Fitting an antibody to a DUF6916 protein from Ensifer

A protein surface that mixes greasy side chains, charges and exposed backbone poses an awkward problem. A binder has to cover the nonpolar parts while offering partners to any polar groups it cuts off from water. The site on this DUF6916 domain-containing protein from Ensifer, built from strands and loops, presented that mixture to an antibody Fv.

Target sequence: MELLTLQNFAGCVGQAFDLSLGESTVPLTLAEASPGTTQILPGMRRAPFSLVFRSSSAIVLPQQIYRLRNASLGALEIFLVPVARDKQGIVYQAVFN

Starting Fv: VH: QVQLQQSGSEMARPGASVKLPCKASGDSLDDFTIHWVKQRHGHGPEWIGNIYPGFDLANYAEKFKNKVTLTVDRSSRTVYMHLSRLTSEDSAVYYCTRDDFFGPMAYWGQGTSLTVSS VL: DILMTQTPLSLPVSLGDQASISCRSSQNRIVANQPNLLEWYLQRPGQSPKLLIYKASNRASGVPDRFSGSGSGTDFTLKISRVEAEDLGIYYCFQFGYRPYTFGGGTKLEIK

Here is the predicted structure of the unmutated complex.
């Protein structure tokens, strides 16, 4: 499979990424796609970046590999970490190195 | 502080069923996932499955799918592991553990020692 | 299922020695942001397992800095720079990425 980069996700900001959880789906919205703080070094496969996803659910999911589906990118497996909870729901981060 | 309370010992006869509790203290059950681990005397641990209380969703290793059912009672903040059709091979220590949304699975109960004998 | 193979099965040491324990997974599935969801546990006799290392290289709270984890993909290592008496017991690696989650077979760290 082709290596995904910041550019692939930047075009999807604001779009839904549906998280599969058993028979249920938890919709996430890609809120941010940002370059990482570490510059690319020899041996790296891509420049580092991070994604921020939001869920309106009040229920937090643990850090885990989840299967996500997005209309533009199709099906992906992404490791998500919950990083915040606010009045709008739960914030998850995915770090790509 | 997070604590997972398990019963210390359980006894059962072959063919019976047993229901092992794991009572969580602290925050809401919806903030974490409870995992169960089996360890027979003299053997390494085995992951049985987990439950996401907030989504009413349980996952099982295939080996345990027809042996184990995980349930939650929110009013008592307790997750239960139901074991059915007990045999001597079910004699083991059963641990419950939890993860949270900021860290790894670091919280372990003290374990329940289940003895299945006639 | 992912098989986790630990070597050695038994590691006799003297106190103060350096110890090194290896863990290899049978496969490495493709994940877009590829994590190293590999944990190390120590189990002393009569006790529950205690988390030492998570995500291959991060020490859990309260774990001394003589413990270090390394590796990625399929090959992982736990090192103890100077073995102390409280470090004796059985070490397990544990993959926490792909269900069913699986433990390694264990490595017993014991006095020569």
């Amino acid at each position: 499979m082709e290596l995904l980069t910041l550019q692939n996700f930047a075009g999807c900001v604001g779009q839904a990424f549906d998280l599969s959880l058993g028979e249920s789906t938890v919709p996430l919205t890609l809120a941010e796609a940002s370059p990482g703080t570490t510059q690319i070094l020899p041996g790296m496969r891509r420049a580092p970046f991070s994604l921020v996803f939001r869920s309106s659910s009040a229920i937090v999911l643990p850090q885990q590999i989840y299967r996500l589906r997005n209309a533009s990118l199709g099906a992906l497996e992404i490791f998500l970490v919950p990083v915040a909870r606010d009045k709008q729901g739960i914030v998850y981060q995915a770090v790509f190195n | 502080q997070v604590q997972l309370q398990q019963s210390g010992s359980e006894m059962a006869r072959p063919g019976a069923s047993v229901k092992l509790p794991c009572k969580a203290s602290g925050d809401s059950l919806d903030d974490f996932t409870i995992h169960w681990v089996k360890q027979r005397h003299g053997h390494g641990p085995e992951w049985i499955g987990n439950i996401y209380p907030g989504f009413d969703l349980a996952n099982y290793a295939e080996k345990f799918k027809n042996k184990v059912t995980l349930t939650v009672d929110r009013s008592s903040r307790t997750v239960y592991m139901h074991l059915s059709r007990l045999t001597s091979e079910d004699s083991a220590v059963y641990y419950c553990t939890r993860d949270d949304f900021f860290g790894p699975m670091a919280y372990w109960g003290q374990g329940t020692s289940l003895t299945v004998s006639s | 299922d992912i098989l986790m193979t630990q070597t050695p099965l038994s590691l006799p040491v003297s106190l103060g020695d350096q110890a090194s324990i290896s863990c290899r997974s049978s496969q490495n599935r493709i994940v877009a942001n590829q994590p190293n969801l590999l944990e190390w546990y120590l189990q002393r006799p009569g006790q529950s397992p205690k988390l030492l290392i998570y995500k291959a290289s991060n020490r859990a709270s309260g774990v001394p800095d003589r413990f270090s984890g390394s590796g990625s993909g399929t090959d992982f290592t736990l090192k103890i720079s100077r073995v102390e008496a409280e470090d004796l017991g059985i070490y397990y690696c544990f993959q926490f990425g792909y269900r069913p989650y699986t433990f390694g077979g264990g490595t017993k760290l014991e006095i020569k």

Every structure and effect described here was predicted by computer and judged at the interface, with nothing measured. The prefixes H: and L: mark the antibody's heavy and light chains, and unprefixed residues belong to the target. Numbering runs sequentially along each chain and follows no antibody scheme.

In the starting model, CDR-H2 covered a nonpolar patch around Leu21 and Leu61, while CDR-L1 lay against the strand from Glu77 to Phe79. A script chose the substitutions, making each mutant from the current lead, the best design up to that point.

The first mutant combined H:Asp100 to Ser with H:Phe102 to His in CDR-H3. The aspartate had grazed Gln63, and the phenylalanine had rested on Val83. Predicted affinity was about the same, so the starting design stayed. In a shifted pose, the serine had no stable contact, while the histidine met Val81 and Val95 and hydrogen-bonded to Gln93. Losses elsewhere, including the salt bridge from H:Asp31 to Arg85, may have offset those gains.

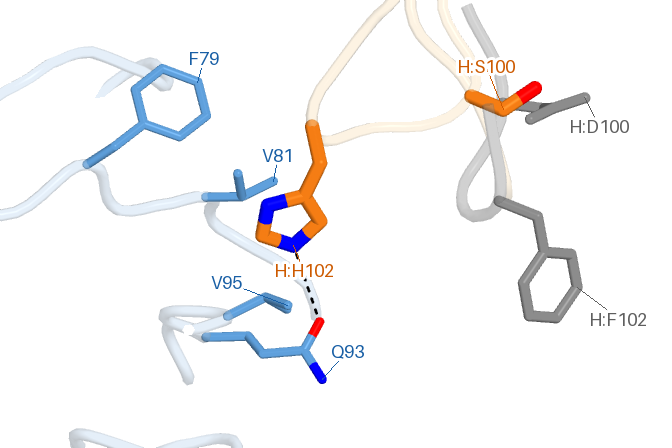
H:Phe102 to His and H:Asp100 to Ser near Val81, Gln93 and Val95, with the old binder laid onto the new pose, old side chains gray, new ones orange and target residues blue. Only one of the repeated predictions is pictured each time, with dashes for its possible hydrogen bonds; a bond that most other predictions lack is treated as absent in the text.

Next came H:Phe55 to Trp, where the CDR-H2 ring had sat against Leu21, Val26, Ile59 and Leu61. Predicted affinity was higher, and this mutant became the current lead. Tryptophan kept those neighbors, reached Ser57 and hydrogen-bonded to the backbone of Val60. Its larger ring and NH donor probably suited a greasy patch bordered by exposed backbone.

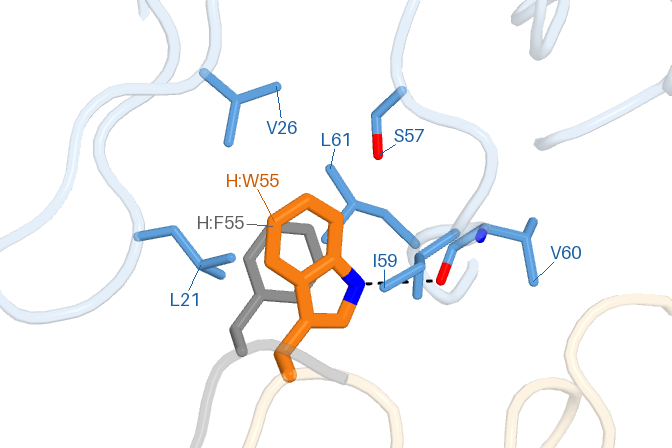
H:Phe55 to Trp among Leu21, Val26, Ser57, Ile59, Val60 and Leu61.

L:Asn33 to Asp was paired with L:Tyr101 to Ile. The CDR-L1 asparagine had hydrogen-bonded to the backbones of Phe79 and Val95 while nestling against Phe79 and Phe96, and the CDR-L3 tyrosine had brushed Gln64. Predicted affinity was far lower, and the complex could not be placed reliably. Aspartate lacks the amide donor and would bring a charge beside aromatic rings, a plausible cause, although the other substitution may have contributed.

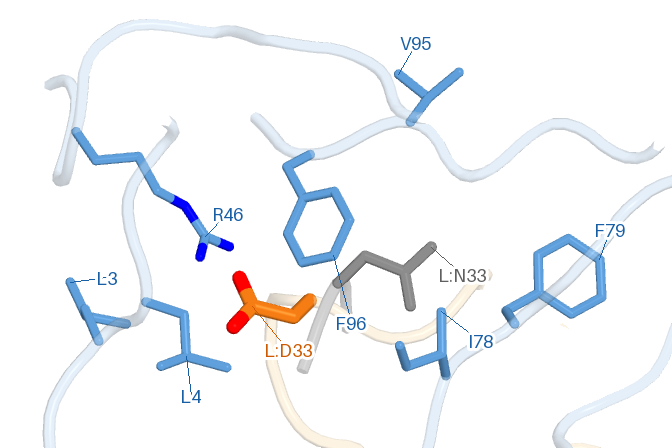
L:Asn33 to Asp, laid onto the earlier pose near Phe79, Val95 and Phe96.

H:Phe101 to Trp enlarged a CDR-H3 ring that had covered Val60, Leu61 and Pro62. Predicted affinity hardly moved, and phenylalanine was retained. The tryptophan kept Val60, exchanged the others for Pro82 and Arg85, and bonded to Gln63 through its backbone. This looked like an even trade.

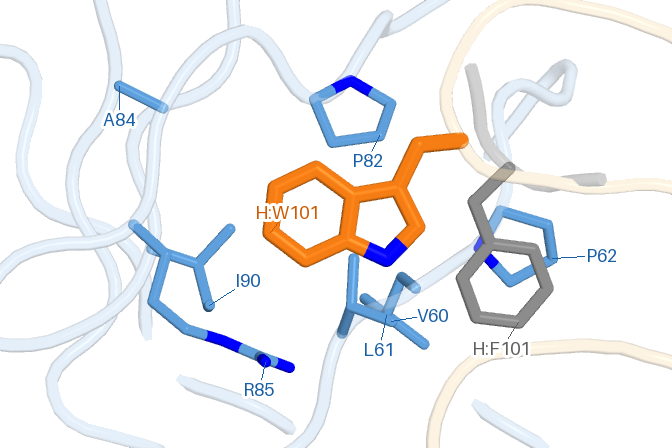
H:Phe101 to Trp with Val60, Leu61, Pro62, Pro82 and Arg85.

L:Asn33 to Phe changed only the asparagine that bonded to the Phe79 and Val95 backbones. The result was a far lower predicted affinity, with no trustworthy pose. Despite the aromatic neighbors, a bulky ring unable to make those hydrogen bonds apparently could not replace a small polar group.

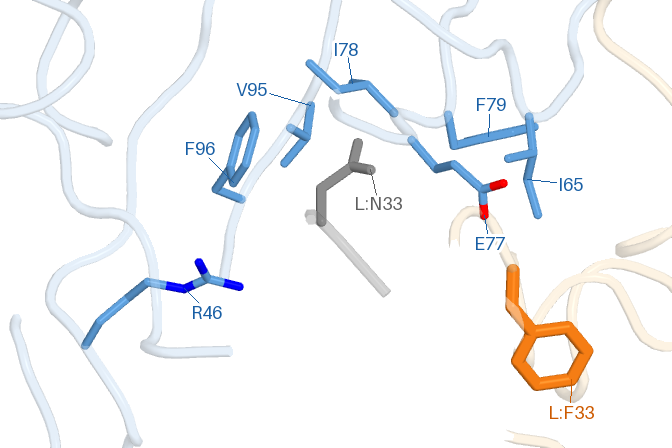
L:Asn33 to Phe, laid onto the earlier pose beside Ile78, Phe79, Val95 and Phe96.

Another mutant joined H:Asp31 to Lys with L:Pro35 to Val. The CDR-H1 aspartate had formed the salt bridge with Arg85, and the CDR-L1 proline had touched Ile65 and Phe79. Predicted affinity came out lower. The lysine found no lasting partner, and the valine touched only Phe79. Replacing an attraction to Arg85 with a like charge was the likelier culprit, though this pair could not establish it.

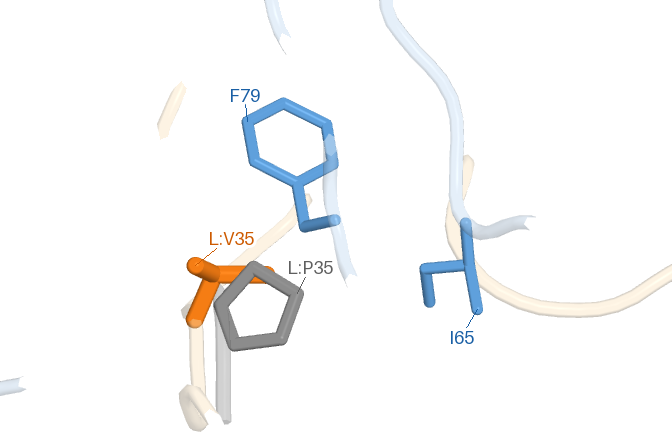
L:Pro35 to Val beside Ile65 and Phe79.

L:Pro35 to Val was then combined with H:Tyr52 to Gln. The proline again started against Ile65 and Phe79, while the CDR-H2 tyrosine had leaned on Pro62 and hydrogen-bonded to Gln64. This pair gave higher predicted affinity, and both substitutions entered the current lead. Glutamine kept only Pro62, and valine only Phe79. Elsewhere, the backbones of H:Asp100 and H:Phe101 gained hydrogen bonds to Gln63 and L:Asn33 reached Ile78, although H:Phe101 lost its nonpolar contacts. The benefit may have come from this resettling, and neither substitution could claim it alone.

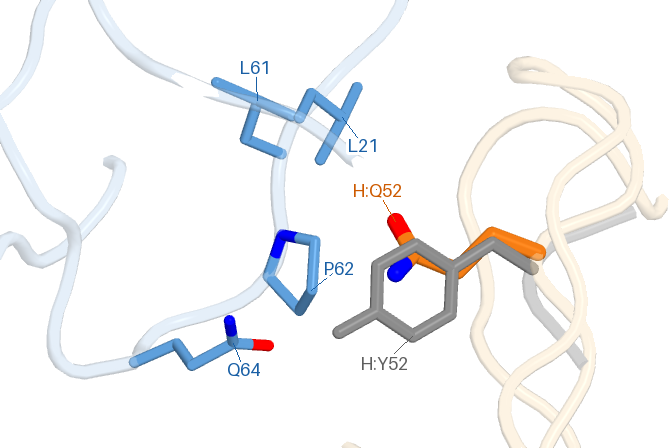
H:Tyr52 to Gln with Leu21, Leu61, Pro62 and Gln64.

H:Gly54 to Leu came with H:Asp100 to Asn. The glycine had just reached Ile59, and the aspartate's backbone had bonded to Gln63. Predicted affinity fell sharply, and no dependable pose remained to explain why. The CDR-H2 loop may have needed glycine's small size or flexibility, but the asparagine could not be cleared of blame.

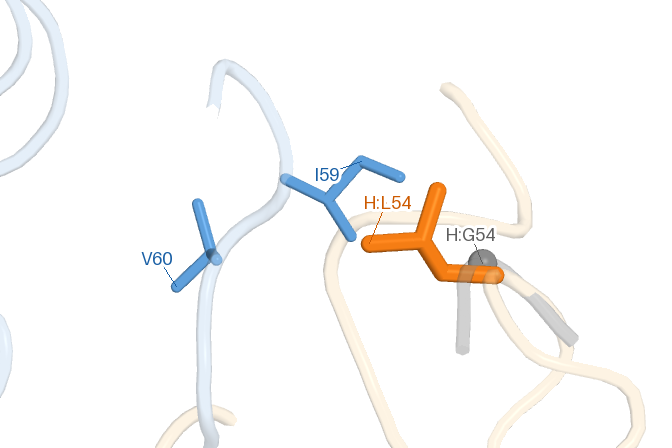
H:Gly54 to Leu, laid onto the earlier pose next to Ile59 and Val60.

H:Phe102 to Leu and L:Gly97 to Leu altered residues in faint contact with Gln63 and Ile65, respectively. Predicted affinity was much lower. H:Leu102 stayed peripheral, while L:Leu97 pressed against Ile65 and Phe79. Meanwhile L:Arg29 lost its salt bridge with Glu77, L:Val31 left Ile65, and the L:Ala32 backbone lost its bond to Arg46. The added bulk in CDR-L3 may have crowded CDR-L1 out of place.

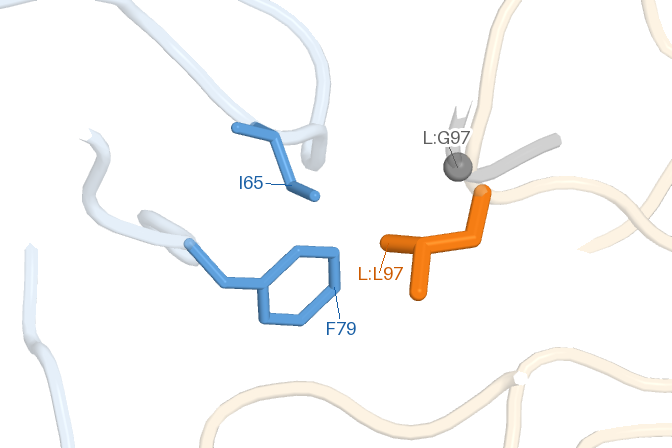
L:Gly97 to Leu with Ile65 and Phe79.

Within CDR-L1, L:Ala32 to Glu accompanied L:Asn33 to Ser. The alanine had touched Phe96 and used its backbone to bond with Arg46 and the Glu77 backbone. The asparagine had contacted Ile78, Phe79 and Phe96 and bonded to the Phe79 and Val95 backbones. Predicted affinity was essentially unchanged, and the current lead stood. Glutamate preserved alanine's contacts and added Leu4 and Leu76, while serine kept only the Phe79 hydrogen bond and the Phe96 contact. A small donor seemed to do part of asparagine's job, with glutamate perhaps making up the difference.

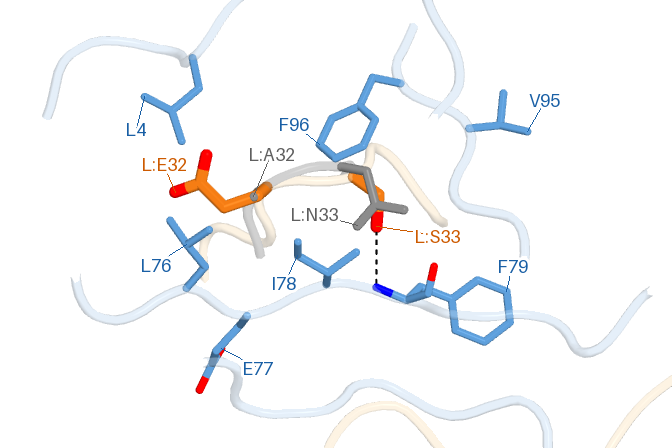
L:Ala32 to Glu and L:Asn33 to Ser among Leu4, Leu76, Glu77, Phe79 and Phe96.

The same residues, with the same hold on Arg46, the Glu77 strand, Val95 and Phe96, then received L:Ala32 to Tyr and L:Asn33 to Leu. Predicted affinity dropped far below that of the current lead. The pose moved, leaving the tyrosine skimming Met1 and the leucine without a consistent partner. Extra bulk and the missing donor probably kept the loop from seating against the target's backbone.

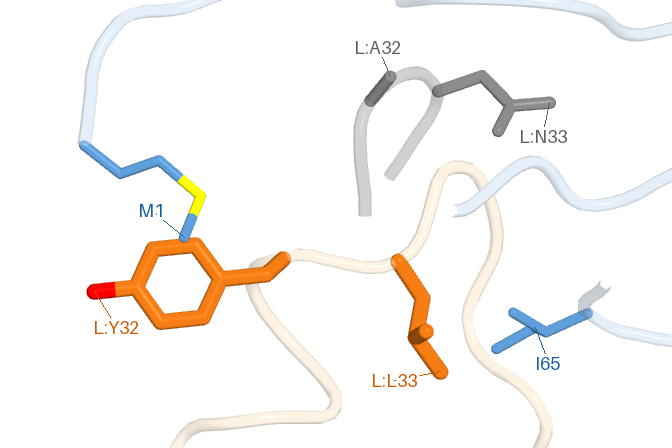
L:Ala32 to Tyr and L:Asn33 to Leu with Met1 and Ile65, the old binder laid onto the new pose.

H:Phe101 to Trp recurred, now in a design where the phenylalanine only bonded to Gln63 through its backbone. The mutant had about the same predicted affinity and was not kept. Tryptophan retained that bond and added contact with Pro82 and Val83, while another backbone bond to Gln63 passed from H:Asp100 to H:Phe102. As before, the larger ring seemed to redistribute contacts without net benefit.

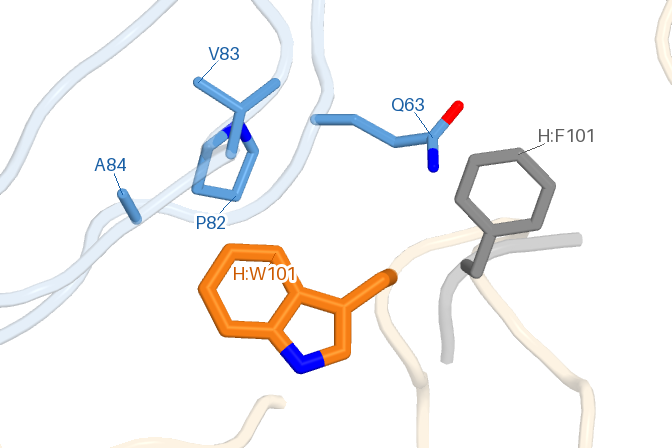
H:Phe101 to Trp near Gln63, Pro82, Val83 and Ala84.

H:Gly54 to Asp and H:Gly103 to Phe replaced glycines that had lightly touched Ile59 and Gln63, respectively. A large fall in predicted affinity followed. Both new residues remained marginal contacts. CDR-H3 gained some interactions and lost another, H:Gln52 left Pro62, and H:Trp55 lost its bond to Val60. These changes did not clearly explain the fall, although another poor result without H:Gly54 hinted at loop strain.

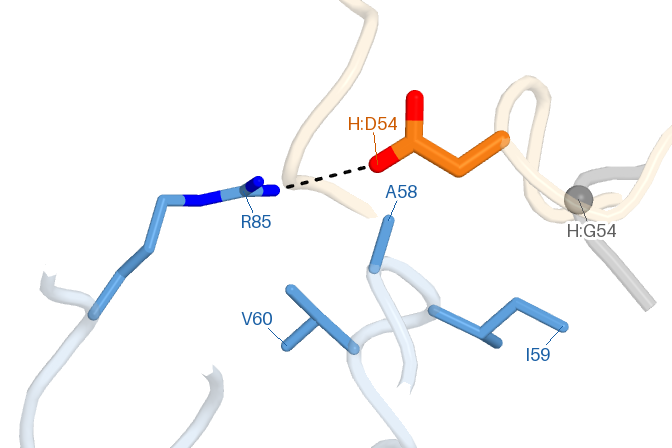
H:Gly54 to Asp with Ala58, Ile59, Val60 and Arg85.

H:Gly103 to Asn was tried with L:Gly97 to Ser, at glycines on the fringes of Gln63 and Ile65. Predicted affinity rose, and both were carried into the current lead. Neither new residue made more than glancing contact. However, H:Asp31 bonded to the Val60 backbone, and H:Phe101 regained Val60 and formed a backbone-to-backbone bond with Gln63. The contacts of H:Gln52 with Pro62, H:Trp55 with Val60 and H:Asp100 with Gln63 were lost. The modest polar side chains may have acted indirectly through loop shape, with their separate shares unknown.

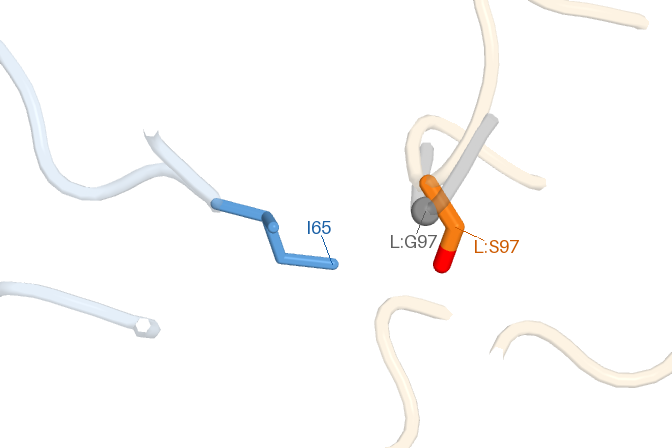
L:Gly97 to Ser beside Ile65.

H:Leu57 to Val shortened a CDR-H2 side chain that had rested on Leu21. Predicted affinity held level, so leucine stayed. Valine still reached Leu21, and H:Trp55 picked up Ser57, suggesting that either aliphatic side chain could serve.

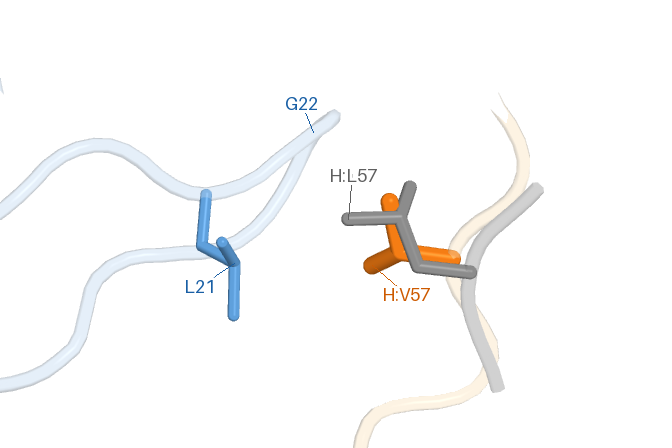
H:Leu57 to Val near Leu21 and Gly22.

The best design overall carried H:Tyr52 to Gln, H:Phe55 to Trp, H:Gly103 to Asn, L:Pro35 to Val and L:Gly97 to Ser. Its predicted affinity was far higher than that of the starting Fv, and its interface was modelled with confidence.

Final Fv: VH: QVQLQQSGSEMARPGASVKLPCKASGDSLDDFTIHWVKQRHGHGPEWIGNIQPGWDLANYAEKFKNKVTLTVDRSSRTVYMHLSRLTSEDSAVYYCTRDDFFNPMAYWGQGTSLTVSS VL: DILMTQTPLSLPVSLGDQASISCRSSQNRIVANQVNLLEWYLQRPGQSPKLLIYKASNRASGVPDRFSGSGSGTDFTLKISRVEAEDLGIYYCFQFSYRPYTFGGGTKLEIK

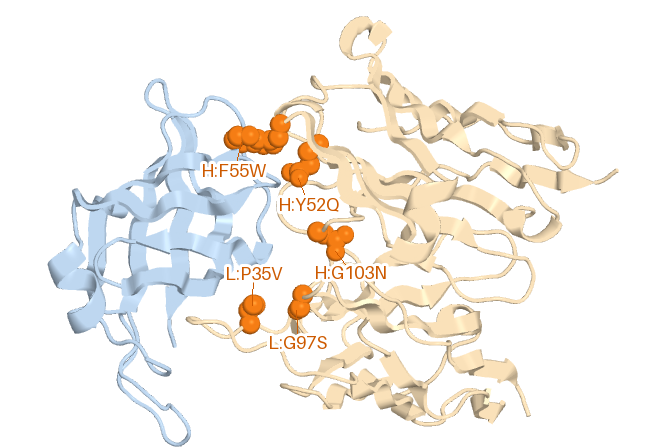
The whole final complex, with the target pale blue, the binder pale orange and side chains that differ from the start as orange spheres.

Taken together, the predictions favored a binder that covered the nonpolar patches and satisfied the backbone beside them. On the heavy chain, that meant tryptophan at H:55 over Leu21, Val26, Ile59 and Leu61, an aliphatic residue at H:57, and probably an acid at H:31 facing Arg85. H:Phe101 and H:Phe102 held Gln63 through their backbones, and enlarging H:Phe101 brought nothing.

On the light chain, they favored a small hydrogen-bond donor at L:33, with the L:32 backbone seated against Arg46 and Glu77. L:Arg29 paired with Glu77, L:Val31, L:Val35 and L:Leu37 together covered Ile65 and Phe79, and L:Lys55 and L:Tyr101 bonded to Gln63 and Gln64. The clearest thing to avoid was a bulky nonpolar residue at L:33. Paired substitutions also argued, less firmly, against an acid there, a positive charge at H:31 and replacing H:Gly54. At H:103 and L:97, they favored small polar side chains over large greasy ones.